Mutants of an antibody Fv designed against a Geodermatophilaceae anti-sigma regulatory factor

The target was an anti-sigma regulatory factor (Ser/Thr protein kinase) from Geodermatophilaceae.

Target sequence: MALWQPAPSPSGFRELWCQELHSLAELAKLRARLRASLTGSATVIHPEREHWSERVVLIADELASNALRHGGAPVAAALGHAGSQRLLAVSDSSMEVPPMPAQGRDPGLGGFGLYLVADLSSSHGWYRERGTKTVWAVIDADD

Starting Fv, with VH and VL each numbered sequentially: VH: QVQLVQSGAEVKKPGASVKVSCKAFGYDFSAYFMHWVRQAPGQGLEWVGWILAGNGDTNYAQKFQGRVTMTRDTSISTAYMELSRLRSDDTAVYYCARRTRFNYSLAIWGQGTMVTVSS VL: DIQMTQSPSSVSASVGDRVTIACRASESISNYLNWYQQRPGKAPQLLIYAASYLESGVPSRFSGSGSGTDFTLTINSLQPEDFATYYCQQSYSDDSTFGGGTKLEIK

Modelled complex:
């Protein structure tokens, strides 16, 4: 669990949508779509819901930016659900092993990436298929 | 609404080629795999192959290698399947279907395109 | 290619009956097994994904089970609209394959 091991995403998640990303400039659109899917509003009246939705957005942002910076096109982000759980999956064409989270915290600007994803998700992993790599994370809406 | 709308029925002679289109509505076409599946009259479903719409990568069933070509035009959200050197046993309904990213199922199907190959 | 064997090829049953359809893979496919319903003259429709999860809108009388190589689709209390052909499909490999189908007919 703490190490990024090859594993398929958990089964049983219903796909809500999948979206191609062409550049870092499109991350704003991805974030907006995620917020709309999670809360229906960018303005938050309920702090608990905002914290949950921002965890999901932060994880998606880190996975997508990593794929756009270090993976190969096409890059796609997908959101799924199973009850109160959300599944984020980001695919690219790189066969690279994802960077492992640093042992202990390293506060450099690049040190929040996949380490943060591991900390904020209830489970995570990655897998390869036919020239593509998918990195995924499950986030519990409860709590 | 998410839907797939296919081109109309085709009648062809043996040795010809056919190109079936599948226009996607209501979703980000480039983010998904499009599968092609055919069904001869009175027979079961037969997988033909897939295309990843975003980059055009394809994978074809061994039976169709060398005769099938799958393409797409992302500007009009349309996938194509071309089958060449047609034989009478290529007579079938040809379906496009969108694969999901998570459970790898074919959740959305086109209405099918009847292709008849006869002399 | 992973071969998918469906049985029976046809079954005759009455409204209210319980029907079980089997699907066997030539090698383990974990739970990457989908079931489709096809009514005459219509495109197939996804019924069950990942061996046991019902697609949205599918009645609870449908259930799926199994993992590895052996899978079943069960219809409890068969209804008139359930008379159709049922296909399993493995989505484990990039080269997907379908079972031969099971035609469910009114007795």
């Amino acid at each position: 669990m703490a190490l990024w091991q090859p594993a398929p995403s958990p089964s049983g998640f219903r796909e809500l949508w999948c979206q191609e990303l062409h550049s870092l400039a499109e991350l704003a659109k991805l974030r907006a779509r995620l917020r709309a899917s999670l809360t229906g509003s960018a303005t938050v009246i309920h702090p608990e819901r905002e914290h949950w939705s921002e965890r999901v957005v932060l994880i998606a942002d880190e996975l997508a930016s990593n794929a756009l910076r270090h993976g190969g096109a096409p890059v796609a982000a997908a959101l799924g659900h199973a009850g109160s759980q959300r599944l984020l999956a980001v695919s690219d064409s790189s066969m690279e092993v994802p960077p492992m989270p640093a042992q202990g915290r390293d506060p450099g600007l690049g040190g929040f990436g996949l380490y943060l994803v591991a900390d904020l998700s209830s489970s995570h992993g990655w897998y390869r298929e036919r020239g593509t790599k998918t990195v995924w994370a499950v986030i519990d809406a409860d709590d | 609404q998410v839907q797939l709308v296919q081109s109309g029925a085709e009648v062809k002679k043996p040795g010809a080629s056919v190109k079936v289109s599948c226009k996607a509505f209501g979703y980000d076409f480039s983010a998904y795999f499009m599968h092609w599946v055919r069904q001869a009259p009175g027979q079961g479903l037969e997988w033909v192959g897939w295309i990843l719409a975003g980059n055009g990568d394809t994978n074809y069933a061994q039976k169709f290698q060398g005769r099938v070509t799958m393409t797409r035009d992302t500007s009009i959200s349309t996938a194509y399947m071309e089958l060449s050197r047609l034989r009478s046993d290529d007579t079938a309904v040809y379906y496009c279907a969108r694969r999901t990213r998570f459970n790898y199922s074919l959740a959305i199907w086109g209405q099918g395109t009847m292709v008849t190959v006869s002399s | 290619d992973i071969q998918m064997t469906q049985s029976p090829s046809s079954v005759s049953a009455s409204v209210g009956d319980r029907v079980t359809i089997a699907c066997r893979a030539s090698e383990s496919i974990s739970n990457y097994l989908n079931w489709y319903q096809q009514r005459p003259g219509k495109a197939p429709q996804l019924l069950i994904y990942a061996a046991s999860y019902l697609e949205s809108g599918v009645p609870s009388r449908f259930s799926g089970s199994g993992s590895g190589t052996d899978f079943t689709l069960t219809i409890n209390s068969l209804q008139p609209e359930d008379f159709a052909t049922y296909y399993c499909q493995q989505s484990y490999s990039d080269d997907s394959t379908f079972g031969g189908g099971t035609k469910l007919e009114i007795k």

All structures and outcomes were predicted rather than measured, and real binding may differ.

(1) VH F102S, in CDR-H3, was predicted to impair binding relative to the starting Fv, the first baseline. The phenylalanine had rested against target E15 and a largely nonpolar patch of strand residues, A78, L79, G80, L87 and A89. With serine, the Fv could not be placed reliably, probably because a small polar side chain cannot cover such a surface. The mutation was discarded.

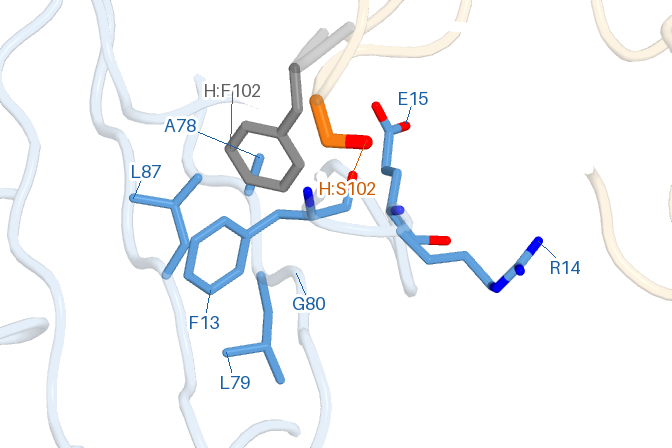
VH F102S overlaid on the baseline pose, with the old side chain in gray, the new one in orange, and target residues including E15, A78, L79 and L87 in blue. Throughout, dashed lines are the polar contacts of just the one model drawn; some don't hold up in repeat predictions, and the text doesn't count them.

(2) VH F102I gave a far better predicted binder. Isoleucine kept the contacts with target E15, A78, L79 and L87, lost G80 and A89, reached F13, and hydrogen-bonded to E15 through its backbone. Nearby, VH T100 came to rest on target E15 and VL Y49 on target F13. A compact, branched hydrophobic group may have let the loop settle closer to the strands while still covering them. This mutant became the baseline.

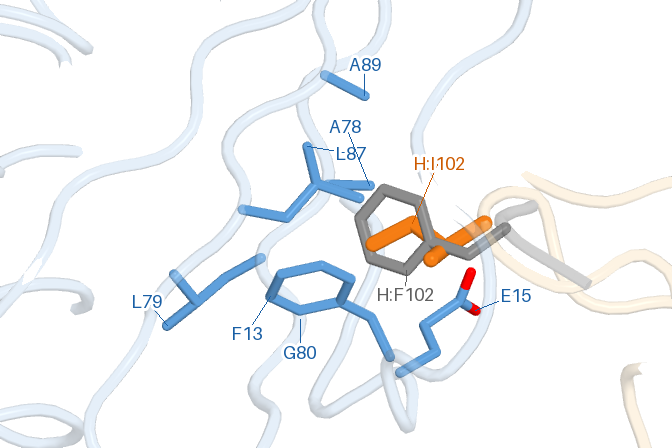
VH F102I with target F13, E15, A78, L79, G80, L87 and A89.

(3) With VH R101H, also in CDR-H3, the modelled interface deteriorated sharply. Arginine had lain against target C18, with hydrogen bonds to target S91 and, through its own backbone, to E15. The histidine mutant had no well-defined binding mode, suggesting that a short ring could not replace arginine's reach and hydrogen-bond donors. Arginine was retained.

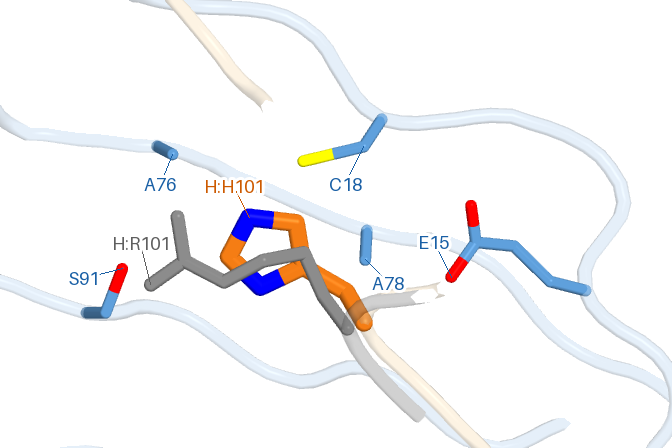
VH R101H with target E15, C18, A76, A78 and S91.

(4) The VH I102W mutant was much less likely to bind, by the model. Isoleucine had fitted against target F13, E15, A78, L79 and L87, whereas tryptophan yielded no dependable complex. Together with the advantage of isoleucine over phenylalanine, this suggested that the site accommodates large, flat rings poorly. The baseline was unchanged.

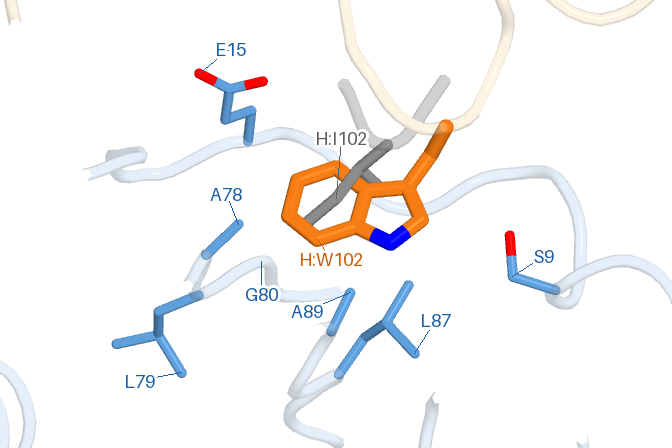
VH I102W with target residues including E15, A78, L79, L87 and A89.

(5) VL L54D, in CDR-L2, left predicted binding about the same. Leucine had no persistent target contact in the baseline, while aspartate formed a backbone hydrogen bond to target R14. VL Y32 also shifted from target P8 to S11. Because the bond came from the main chain, the added carboxylate probably contributed little. The mutation was not kept.

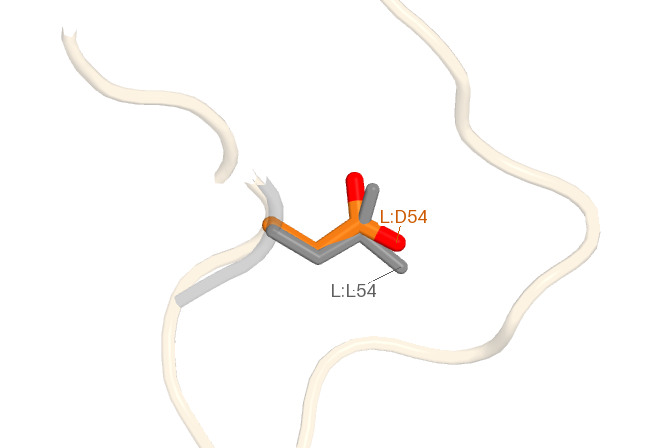
VL L54D, with no target residue near enough to be drawn.

(6) VH T100V, in CDR-H3, was expected to hurt binding severely. Threonine had sat against target E15, and with valine the position of the Fv became uncertain. The two residues are nearly the same shape, so the hydroxyl may have supported the loop or suited the charged surroundings, although the contacts did not establish either role. Threonine stayed.

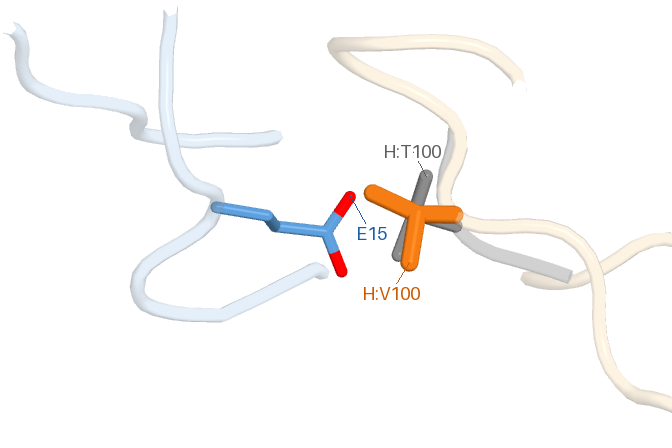
VH T100V with target E15.

(7) VL N31S, in CDR-L1, made no appreciable difference to predicted binding. Asparagine had hydrogen-bonded to target S11, a loop residue that the shorter serine only grazed. That bond therefore seemed dispensable, as can happen when water is an equally good partner. The baseline kept asparagine.

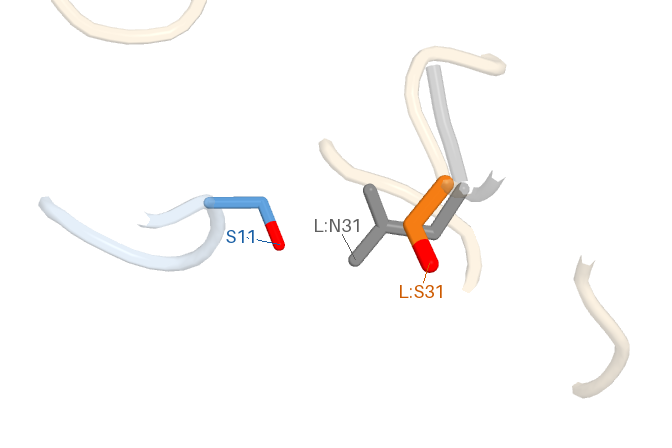
VL N31S with target S11.

(8) The CDR-H1 mutant VH A31I was about as good a predicted binder as the baseline. Isoleucine preserved alanine's contacts with target C18, Q19 and E20 and added A76. VH F33, L52 and N55 gained contacts with target E129, T132 and S93, respectively, and VH D28 no longer sat close to the like-charged target E20. However, VH Y32 lost its hydrogen bond to the target C18 backbone. These changes may have offset one another, and alanine was retained.

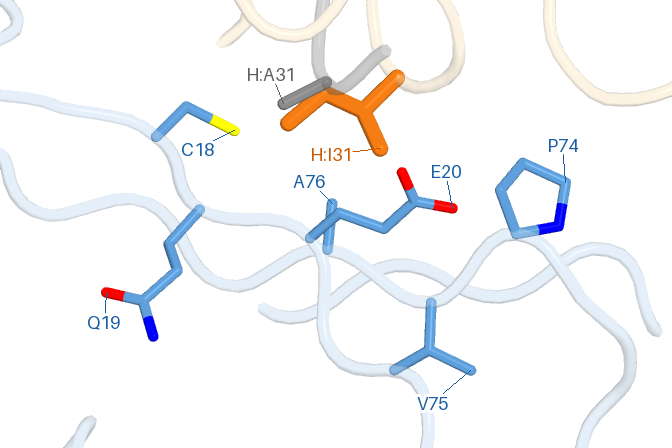
VH A31I with target C18, Q19, E20, P74, V75 and A76.

(9) VH N103R, in CDR-H3, was predicted to impair binding greatly. Asparagine had hydrogen-bonded to the backbone of target F13, but no convincing arrangement was found for the arginine mutant. A long, positive side chain beside target R14 plausibly brought both crowding and repulsion. The mutation was dropped.

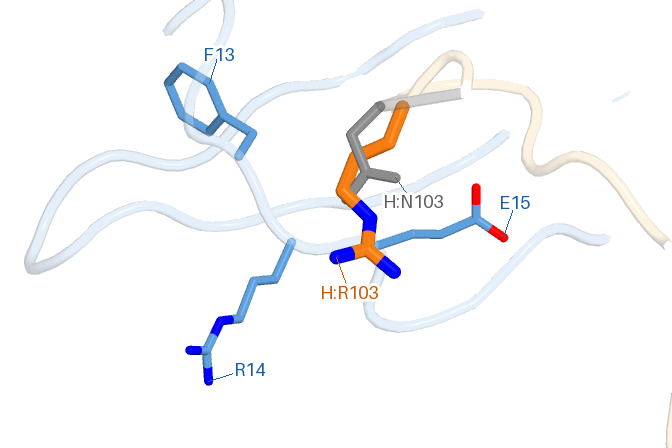
VH N103R with target F13, R14 and E15.

(10) With VH N103D, the modelled interface improved. Aspartate gave up the bond to the target F13 backbone, lay against R14 in a salt bridge, and hydrogen-bonded to the E15 backbone. VH S105 also bonded to target R14, and VL D94 met target R130. VL Y32 lost contact with target P8, as did VL Y49 with target G12 and F13. Adding a complementary charge without extra bulk apparently outweighed those losses, and the mutation was carried forward.

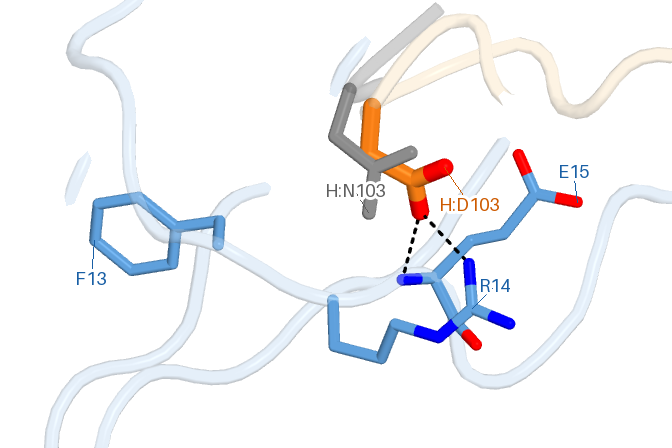
VH N103D with target F13, R14 and E15.

(11) VH R99M, at the start of CDR-H3, was expected to help binding. Arginine had formed a salt bridge with target E129. Methionine instead lay against the adjacent R130, to which the VL S91 backbone gained a hydrogen bond. A neutral, flexible side chain may have accommodated target R130 better than another positive charge, even at the cost of an ion pair. This mutant replaced the baseline.

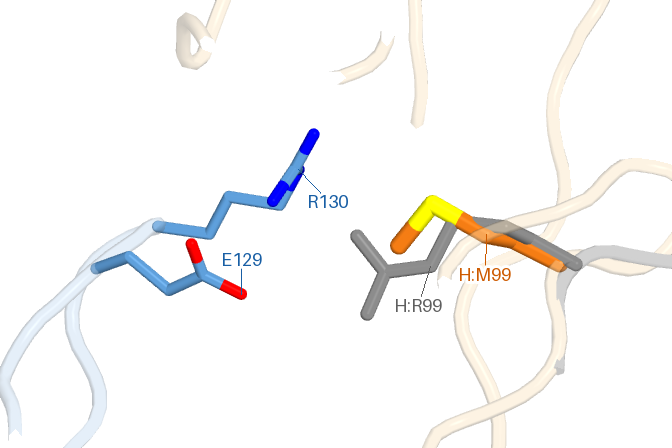
VH R99M with target E129 and R130.

(12) VH S30E, in CDR-H1, was predicted to neither help nor hurt. Serine had made only marginal contact with target E20. Glutamate pressed against that residue and hydrogen-bonded to target H22, but it also took over from VH D28 as the negative charge close to target E20. The repulsion thus seemed merely to have moved, and the new bond brought no evident benefit. Serine was kept.

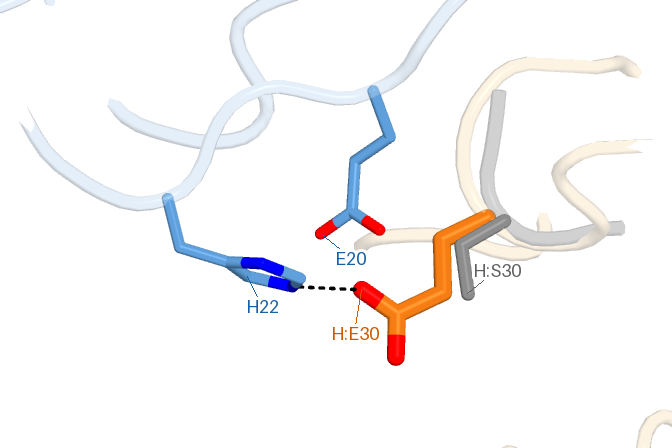
VH S30E with target E20 and H22.

(13) VH I102T produced a far poorer predicted binder. In place of isoleucine's fit against target F13, E15, A78, L79 and L87, the model gave no trustworthy orientation for the Fv. Threonine shares isoleucine's branching but is smaller and polar, so branching alone appeared insufficient on this mostly nonpolar patch. Isoleucine remained in the baseline.

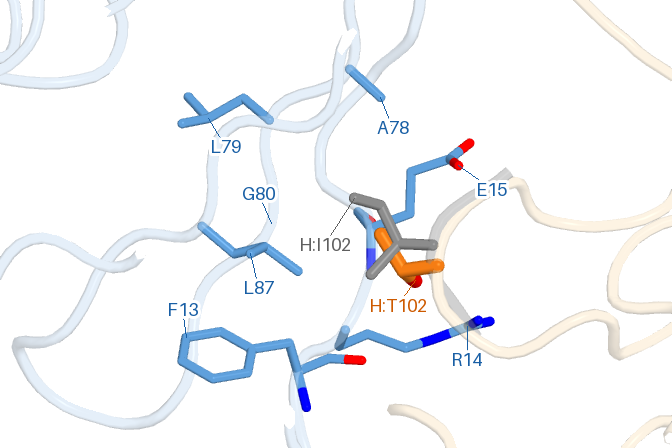
VH I102T overlaid on the baseline pose, with target residues including F13, E15, A78, L79 and L87.

(14) By the model, VH D103Y made the Fv much less likely to bind. Aspartate had paired with target R14 and bonded to the E15 backbone, and the tyrosine complex could not be modelled with confidence. Tyrosine cannot form that salt bridge, and its ring was probably too bulky for a site that suited short polar groups. The mutation was rejected.

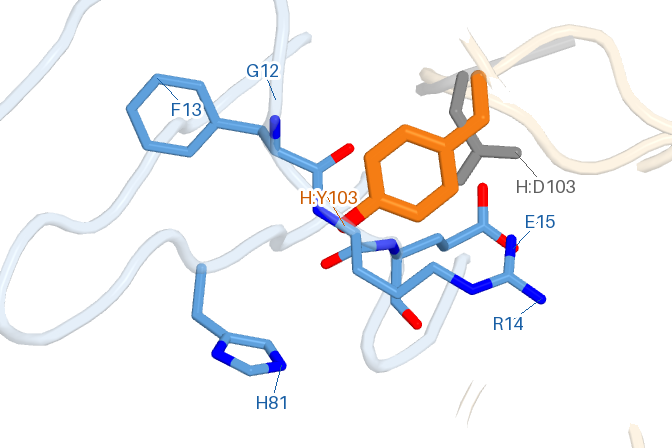
VH D103Y overlaid on the baseline pose, with target G12, F13, R14, E15 and H81.

(15) VH Y104K and VH S105T, introduced together in CDR-H3, were predicted to improve binding. Like tyrosine, lysine lay against target Y127 and E129 and hydrogen-bonded to Y127, but it replaced the hydrogen bond to E129 with a salt bridge. Threonine preserved serine's bond to target R14, while VH D103 came close to the like-charged target E15. The new salt bridge was a plausible contributor, but neither mutation was tested alone, so the gain could not be assigned. Both entered the baseline.

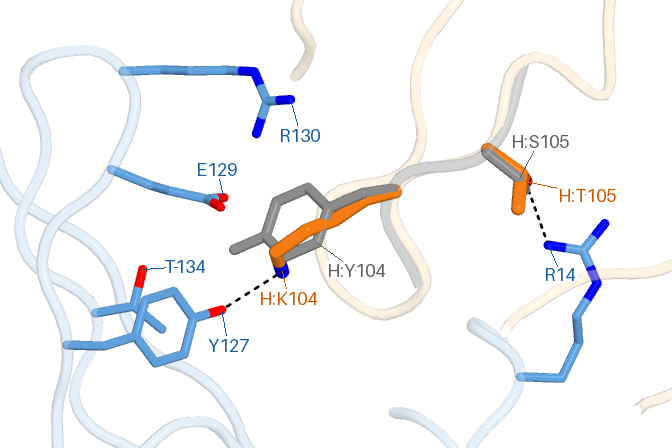
VH Y104K and VH S105T with target R14, Y127, E129, R130 and T134.

(16) VH D103M caused a large deterioration of the modelled interface. Methionine rested on target S11, abandoning aspartate's salt bridge with R14 and its bond to the E15 backbone. VH F33, W50 and M99 all lost contact with target R130, although VH N59 gained a hydrogen bond to it. Relief of the repulsion with target E15 evidently did not compensate, suggesting that aspartate helped position the wider interface. Aspartate was retained.

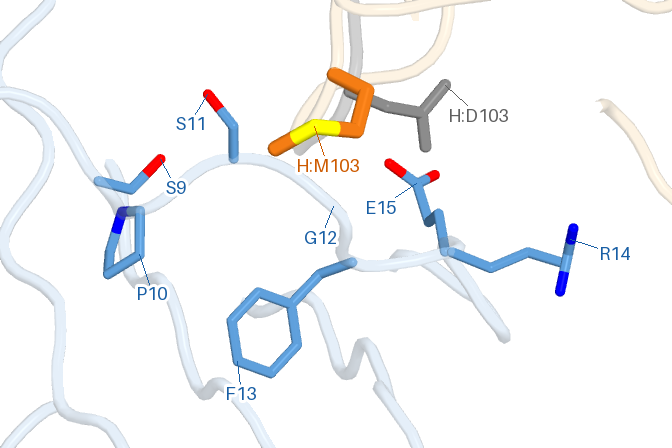
VH D103M with target residues S9 through E15.

(17) The VH S30N mutant was about as likely to bind as the baseline, by the model. Serine had rested against target E20. Asparagine did the same and added a hydrogen bond, and VH D28 also settled against target E20. As with glutamate at this position, extra contacts brought no clear advantage, perhaps because they competed with water. The mutation was not adopted.

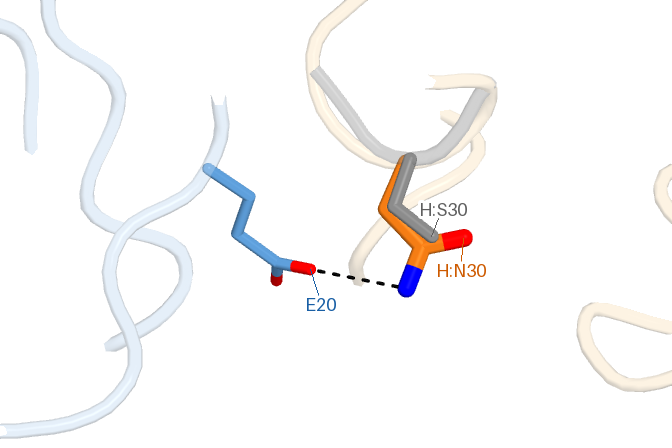
VH S30N with target E20.

The best design overall was mutant 15, which carried VH R99M, F102I, N103D, Y104K and S105T with an unchanged VL. It was a far better predicted binder than the starting Fv, and its interface was modelled with confidence.

Final Fv: VH: QVQLVQSGAEVKKPGASVKVSCKAFGYDFSAYFMHWVRQAPGQGLEWVGWILAGNGDTNYAQKFQGRVTMTRDTSISTAYMELSRLRSDDTAVYYCARMTRIDKTLAIWGQGTMVTVSS VL: DIQMTQSPSSVSASVGDRVTIACRASESISNYLNWYQQRPGKAPQLLIYAASYLESGVPSRFSGSGSGTDFTLTINSLQPEDFATYYCQQSYSDDSTFGGGTKLEIK

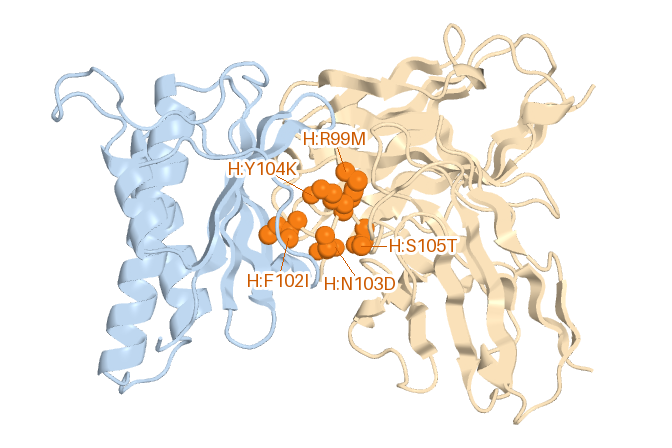
The whole final complex, with the target in pale blue, the Fv in pale orange, and side chains that differ from the start as orange spheres.

Taken together, the predictions favored an interface carried by CDR-H3. At VH 102 they preferred a medium-sized aliphatic side chain, isoleucine, against target F13, E15, A78, L79, L87 and A89. At VH 103 they favored a short acid, aspartate, able to engage both target R14 and the E15 backbone. Neutral methionine was preferred to arginine at VH 99, beside target R130. VH K104 and T105 were favored as a pair, with lysine facing target Y127 and E129 and threonine facing target R14.

The predictions argued against aromatic or small polar residues at VH 102, against long or bulky residues lacking a negative charge at VH 103, and against replacing VH T100 with valine or VH R101 with histidine. VH 30 and 31 and VL 31 and 54 tolerated the mutations tried, but added contacts there did not improve predicted binding.